Side-chain substitutions in a nanobody against the ribonuclease P protein component

The site on the ribonuclease P protein component from Eubacteriales poses a mixed chemical problem. Leucine and isoleucine side chains share a mostly helical surface with acidic and basic residues, so a binder must cover nonpolar atoms while accommodating charges of both signs. The binder here is a nanobody (VHH). All structures and effects on binding described below come from computation, not from measurement.

Target sequence: MNKALRLTNSASFNYIYRNGTALSSPILVLFYVKAAGLKFGVSVSKKVGGSVARNKAKRRIREAIRKILPRLGGNYNYVISAREGIADASFDDILGALLSLFEKAGHLKA

Starting nanobody: DVQLVESGGGLVQPGGSLRLSCAASESLSEDDVMAWYRQGPGEQRELVAVITWLGVALYADSVKGRFTISRDNAKNMVYLLMSNLRPEDTAVYYCNRPGYSPWGQGTQVTVSS

Folding the sequences together gives this model.
């Protein structure tokens, strides 16, 4: 995922957590707010495991975002939060869950 | 438990077309993203295409522009229209919900001159 598309500070994450809409699946939560551009934050709980497991989860979530990105417009900032169950999820699980969440938000382009 | 049955495979010449079908035993829901996979001889199963409930599709780079995934939610059907087929498209094709373990028997596609 392009680093220009990443949220980079805790204030930006906290703003979205406090002010955004949240949609959940068993392995992910999608938070979003209207914005001028398009940014993504990825958060993985320490409950998922050690640093290797958490970094693996972050990389796989970012790769799923990259595959979905051509179907997203601008005008939103997102946080994707991994739930405990992501440690046992396949990449296909992550991709499918994230696609479904973006569709429930009404943010996917045809 | 939703059962998925693939059909429509066969022997076809290079450049030909086939349309695969996937029938679900029960009504699919708005949460059911559906996918086609394939497994060639001696290869791991790979994702070919995925489609959301509302019809938004993503494709593997190897099939983009040649394959079209679609679905008919009223009939609980998912389709894969394969065009301009190549020998490397030879595989058993499977339909599933991403991340689900039970796989159907698949349908064989063979592209040979």
């Amino acid at each position: 995922m392009n680093k220009a598309l990443r949220l980079t500070n805790s204030a930006s994450f906290n703003y979205i957590y406090r002010n955004g809409t949240a949609l959940s699946s068993p392995i992910l939560v999608l938070f979003y707010v209207k914005a001028a551009g398009l940014k993504f934050g990825v958060s993985v709980s320490k409950k998922v495991g050690g640093s290797v497991a958490r970094n693996k989860a972050k990389r796989r979530i970012r790769e799923a975002i990259r595959k979905i990105l051509p179907r997203l417009g601008g005008n939103y900032n997102y946080v994707i939060s991994a739930r405990e169950g992501i440690a046992d999820a396949s990449f296909d699980d992550i991709l499918g869950a994230l696609l479904s969440l973006f569709e429930k938000a009404g943010h996917l382009k045809a | 438990d939703v059962q998925l049955v693939e059909s429509g495979g066969g022997l076809v010449q290079p450049g030909g077309s086939l349309r695969l079908s996937c029938a679900a035993s029960e009504s699919l829901s708005e949460d059911d993203v559906m996918a086609w996979y394939r497994q060639g001889p001696g290869e791991q199963r790979e994702l070919v295409a995925v489609i959301t409930w509302l019809g938004v599709a993503l494709y593997a780079d190897s099939v983009k522009g040649r394959f079209t995934i679609s679905r008919d939610n009223a009939k609980n059907m998912v389709y894969l229209l394969m065009s301009n087929l190549r020998p490397e498209d030879t595989a058993v094709y499977y339909c599933n919900r991403p991340g689900y373990s039970p796989w159907g028997q698949g349908t064989q596609v063979t592209v040979s001159s």

Residues are numbered sequentially along each chain, not by an antibody scheme. In the starting design, CDR2 meets target Ile68, Arg71, Leu99, Glu103 and Leu108, while CDR1 meets target Gly96, Leu99, Ser100 and Lys104. Framework Tyr37 and CDR3 Pro98 rest against target Asp92. Each round modifies the running best, initially this design.

Round 1 makes V56E in CDR2, and the variant ranks far worse. Binder Val56 lies against target Arg71 and Leu108, whereas the glutamate variant cannot be placed reliably on the target. Although glutamate could in principle pair with the arginine, the loss of nonpolar contact beside the leucine probably matters more.

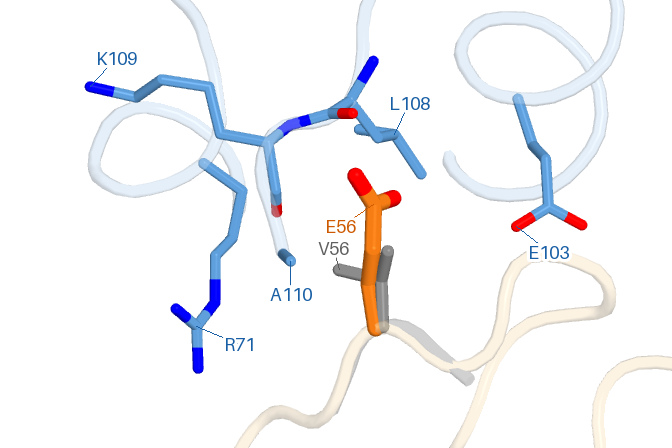
V56E laid onto the earlier design's pose, with the old side chain gray, the new one orange, and target Arg71, Glu103, Leu108, Lys109 and Ala110 blue. Dashes in these pictures mark polar contacts in a single prediction; the text follows the consensus of the predictions, so the two can differ.

Round 2 combines V33Q in CDR1 with A57M in CDR2 and ranks far worse. Binder Val33 sits on target Gly96, Leu99 and Ser100, and the backbone of binder Ala57 hydrogen-bonds to target Arg71. No dependable binding mode emerges for the variant. Either longer side chain could crowd the interface, but their effects cannot be separated.

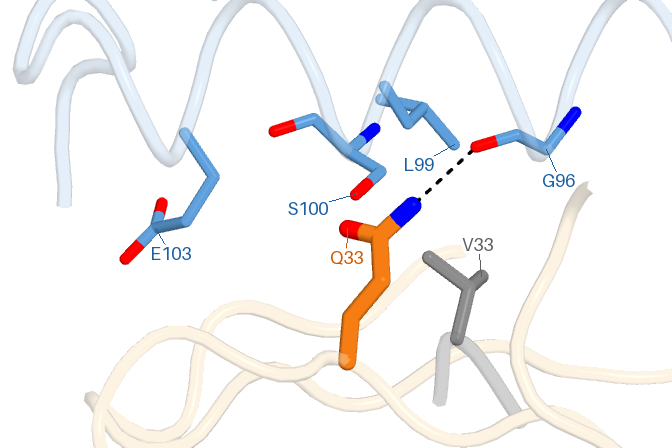
V33Q with target Gly96, Leu99, Ser100 and Glu103.

In round 3, L54D in CDR2 ranks far worse. Binder Leu54 leans on target Glu103 and hydrogen-bonds to it through the backbone. With aspartate the arrangement of the complex becomes uncertain, plausibly because the new carboxylate repels that of the glutamate.

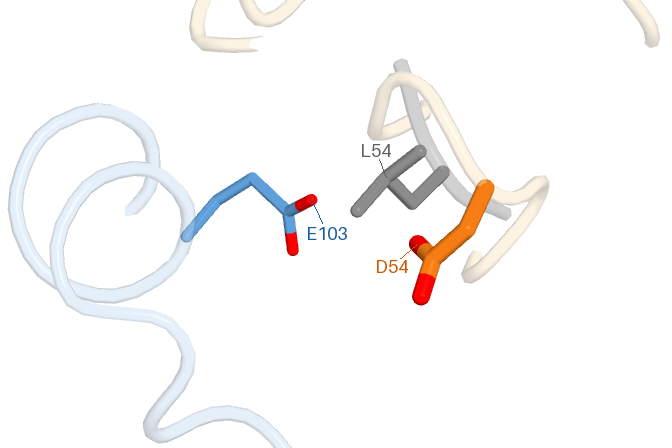
L54D beside target Glu103.

Round 4 introduces G55K in CDR2, which ranks about the same and is not kept. Like the glycine, the lysine only grazes target Glu103, and elsewhere binder Tyr37 loses its hydrogen bond to target Asp92. The flexible side chain probably remains in solvent, contributing little.

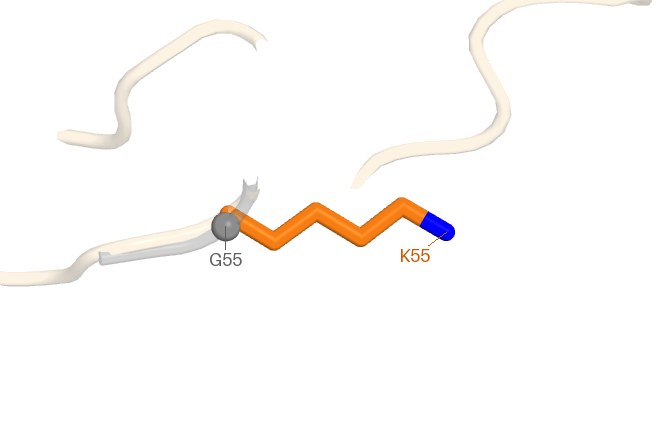
G55K, with no target residue close enough to be drawn.

Round 5 tests G55Y at the same position, and it ranks far worse. The glycine's marginal contact with target Glu103 gives way to a complex with no well-defined geometry. Since lysine is tolerated, glycine itself is not required; a rigid aromatic ring may be harder for the loop to accommodate.

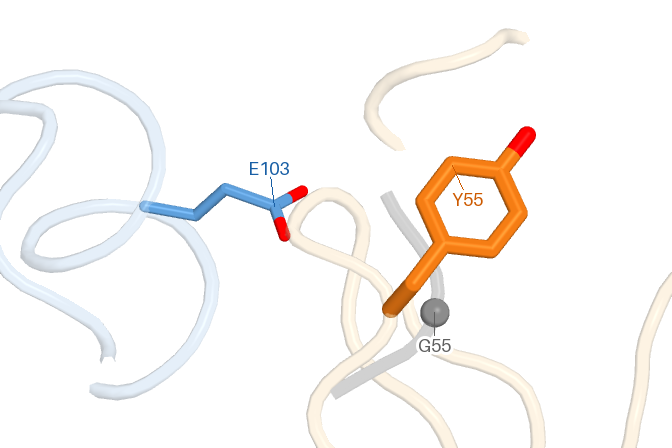
G55Y laid onto the earlier design's pose, near target Glu103.

With P98E in CDR3, round 6 ranks far worse. Binder Pro98 rests against target Asp92, and the variant finds no reliable placement. Repulsion is a likely cause, because the substitution brings a negative charge toward target Asp92 and Asp93.

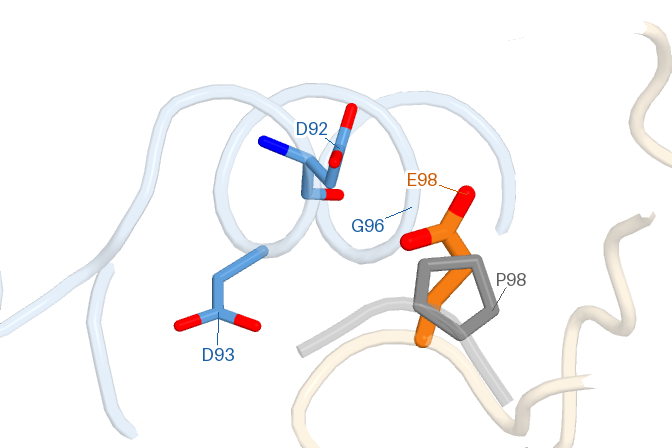
P98E with target Asp92, Asp93 and Gly96.

Round 7 makes D31S in CDR1, which ranks better and becomes the running best. Binder Asp31 forms a salt bridge with target Lys104, whereas serine merely brushes target Ser100. Elsewhere, binder Pro98 gains contact with target Gly96. An exposed salt bridge can be worth little in water, and removing this one may let the nanobody settle more favorably on the helix.

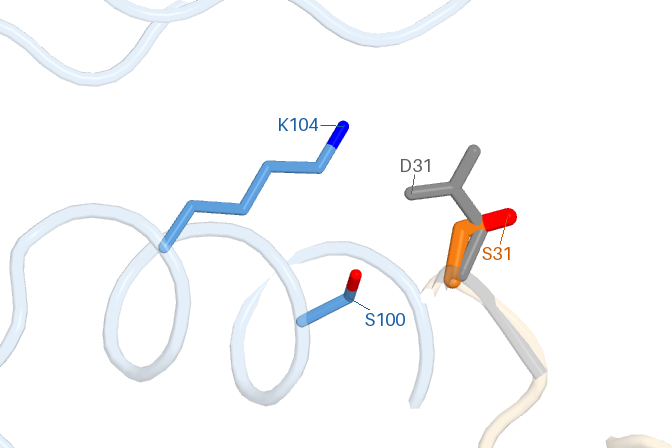
D31S with target Ser100 and Lys104.

In round 8, L54R ranks worse than the new running best. Arginine retains the leucine's packing and backbone hydrogen bond with target Glu103 and adds a salt bridge to it, but binder Pro98 loses contact with target Asp92. The added charge pair apparently fails to offset a poorer fit elsewhere.

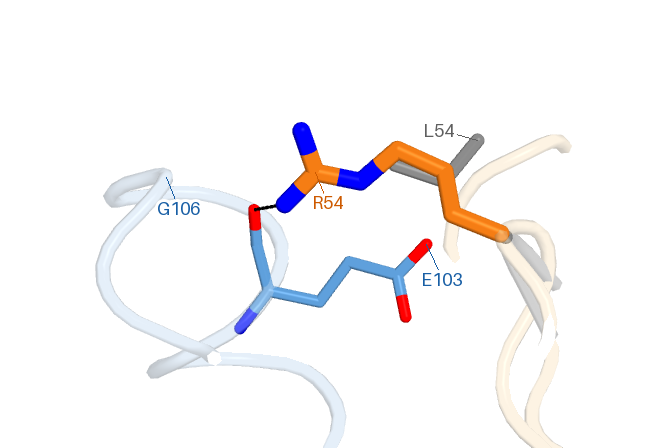
L54R with target Glu103 and Gly106.

Round 9 tries P98H, and the design ranks worse. Histidine keeps the proline's contacts with target Asp92 and Gly96, reaches target Leu95 and hydrogen-bonds to the Asp92 backbone, while binder Val50 loses contact with target Leu99. The contacts alone do not explain the decline, though partly burying a polar ring may carry a cost.

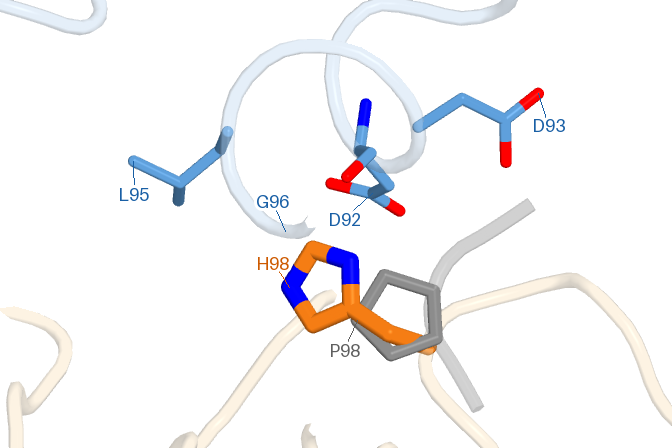
P98H with target Asp92, Asp93, Leu95 and Gly96.

The substitution in round 10, T52M in CDR2, ranks far worse. Binder Thr52 fits against target Leu99 and Glu103 and hydrogen-bonds to the latter. Methionine is longer and has no hydroxyl, and either difference could explain why the variant has no convincing position on the target.

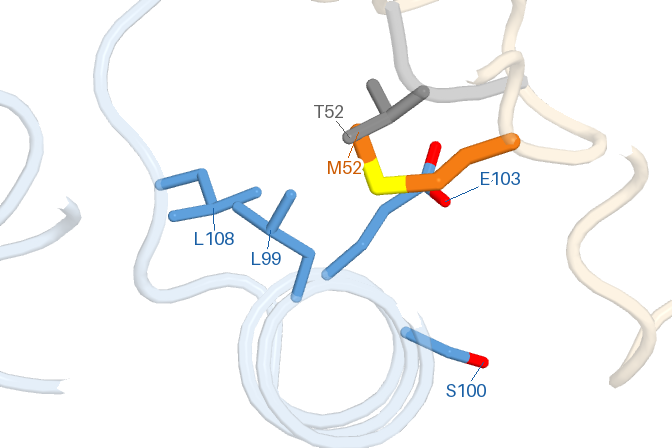
T52M with target Leu99, Ser100, Glu103 and Leu108.

Round 11 tries P98M, which ranks better and joins D31S in the running best. Methionine preserves the contacts with target Asp92 and Gly96 and extends to target Leu95, while binder Val50 parts from target Leu99. Histidine produces the same packing changes yet ranks worse, so the advantage probably lies in how a flexible, nonpolar side chain fits against the leucine.

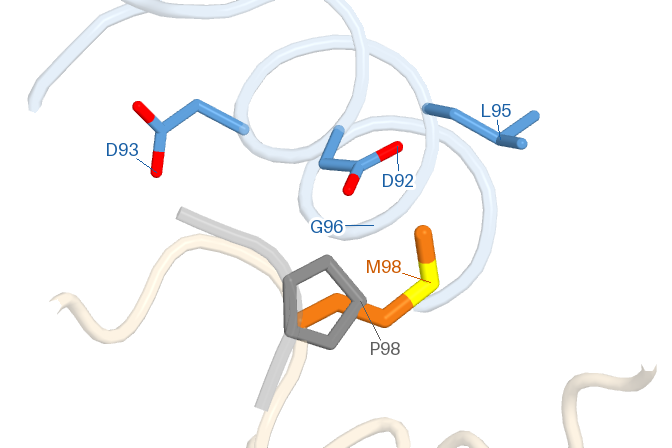
P98M with target Asp92, Asp93, Leu95 and Gly96.

Round 12 pairs S31T with L54I and ranks worse. Threonine skims target Ser100 as serine does, and isoleucine keeps the leucine's packing and backbone hydrogen bond with target Glu103. Binder Val33, however, loses contact with target Ser100. Both new residues branch close to the backbone and might shift their loops, but neither can be singled out.

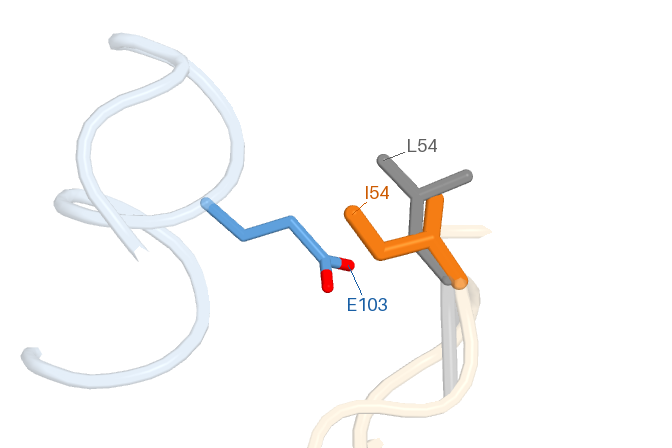
L54I beside target Glu103.

Together, L54K and V56Q rank far worse in round 13. Binder Lys54 maintains the leucine's interactions with target Glu103. Binder Gln56 still touches target Leu108 but exchanges the valine's packing against target Arg71 for a hydrogen bond. Alongside V56E, this suggests that position 56 prefers a nonpolar side chain, although the lysine may share responsibility.

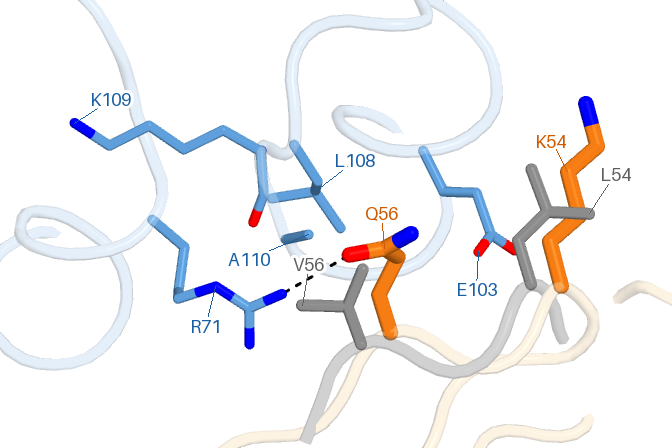
V56Q and L54K with target Arg71, Glu103, Leu108, Lys109 and Ala110.

Round 14 makes V33A, and the variant ranks far worse. Where valine covers target Gly96, Leu99 and Ser100, alanine scarcely reaches Ser100. Binder Ser31 gains a backbone hydrogen bond to target Ser100 and binder Val50 regains contact with target Leu99, but these apparently cannot replace the valine's fit. Glycine leaves a hollow in a helix surface, and alanine is probably too small to fill it.

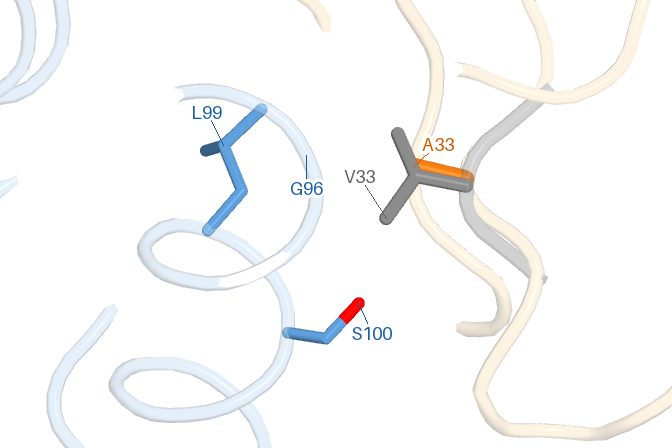
V33A with target Gly96, Leu99 and Ser100.

Round 15 combines L54R with Y100K in CDR3; the pair ranks better, and both are carried forward. Binder Tyr100 has no persistent target contact, whereas Lys100 forms a salt bridge with target Asp93. Binder Arg54 keeps the leucine's packing and backbone hydrogen bond with target Glu103, this time without a salt bridge. The lysine's charge pairing is a plausible contributor, given that L54R alone ranks worse in round 8. That round lacks Met98, however, and Y100K is not tested alone, so the gain can be assigned only to the pair.

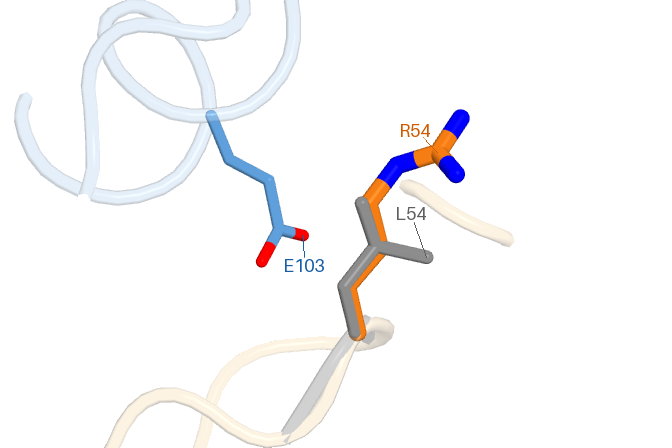
L54R beside target Glu103.

In round 16, E30D in CDR1 leaves the ranking essentially unchanged and is not kept. Glutamate and aspartate both make only glancing contact with target Ser100. Shortening a peripheral side chain while preserving its charge appears to matter little.

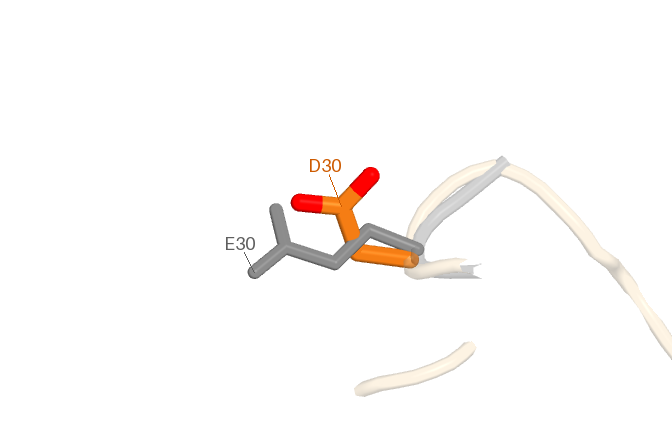
E30D, with no target residue close enough to be drawn.

The best design overall is that of round 15, which carries D31S, L54R, P98M and Y100K. It ranks far better than the starting design, and its interface is predicted with confidence.

Final nanobody: DVQLVESGGGLVQPGGSLRLSCAASESLSESDVMAWYRQGPGEQRELVAVITWRGVALYADSVKGRFTISRDNAKNMVYLLMSNLRPEDTAVYYCNRMGKSPWGQGTQVTVSS

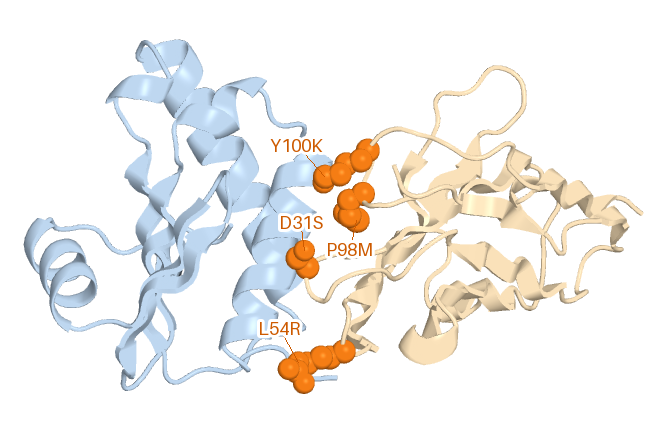
The whole final complex, with the target pale blue, the binder pale orange and the side chains that differ from the start shown as orange spheres.

The predictions favor a binder that lays well-fitted nonpolar side chains along the target helix and the neighboring loops. Binder Val33 covers target Gly96, Leu99 and Ser100, binder Val56 meets target Arg71 and Leu108, and binder Met98 spans target Asp92, Leu95 and Gly96. Target Glu103 is held by hydrogen bonds from the small, hydroxyl-bearing binder Thr52 and from the backbone of binder Trp53 and Arg54. Binder Leu58 on target Ile68 and Leu99, binder Tyr37 on target Asp92, and the binder Ala57 backbone on target Arg71 complete the modelled interface, although no round isolates their roles. At the edges, serine is favored over aspartate at binder position 31, and a lysine at position 100, facing target Asp93, is favored in combination with Arg54.

The predictions disfavor acidic side chains at binder positions 54, 56 and 98, as well as alanine at 33, methionine at 52, tyrosine at 55 and histidine at 98. An added salt bridge or hydrogen bond does not by itself improve predicted binding at this site. Such interactions appear most useful when the nonpolar packing and the hydrogen bonds to target Glu103 stay intact.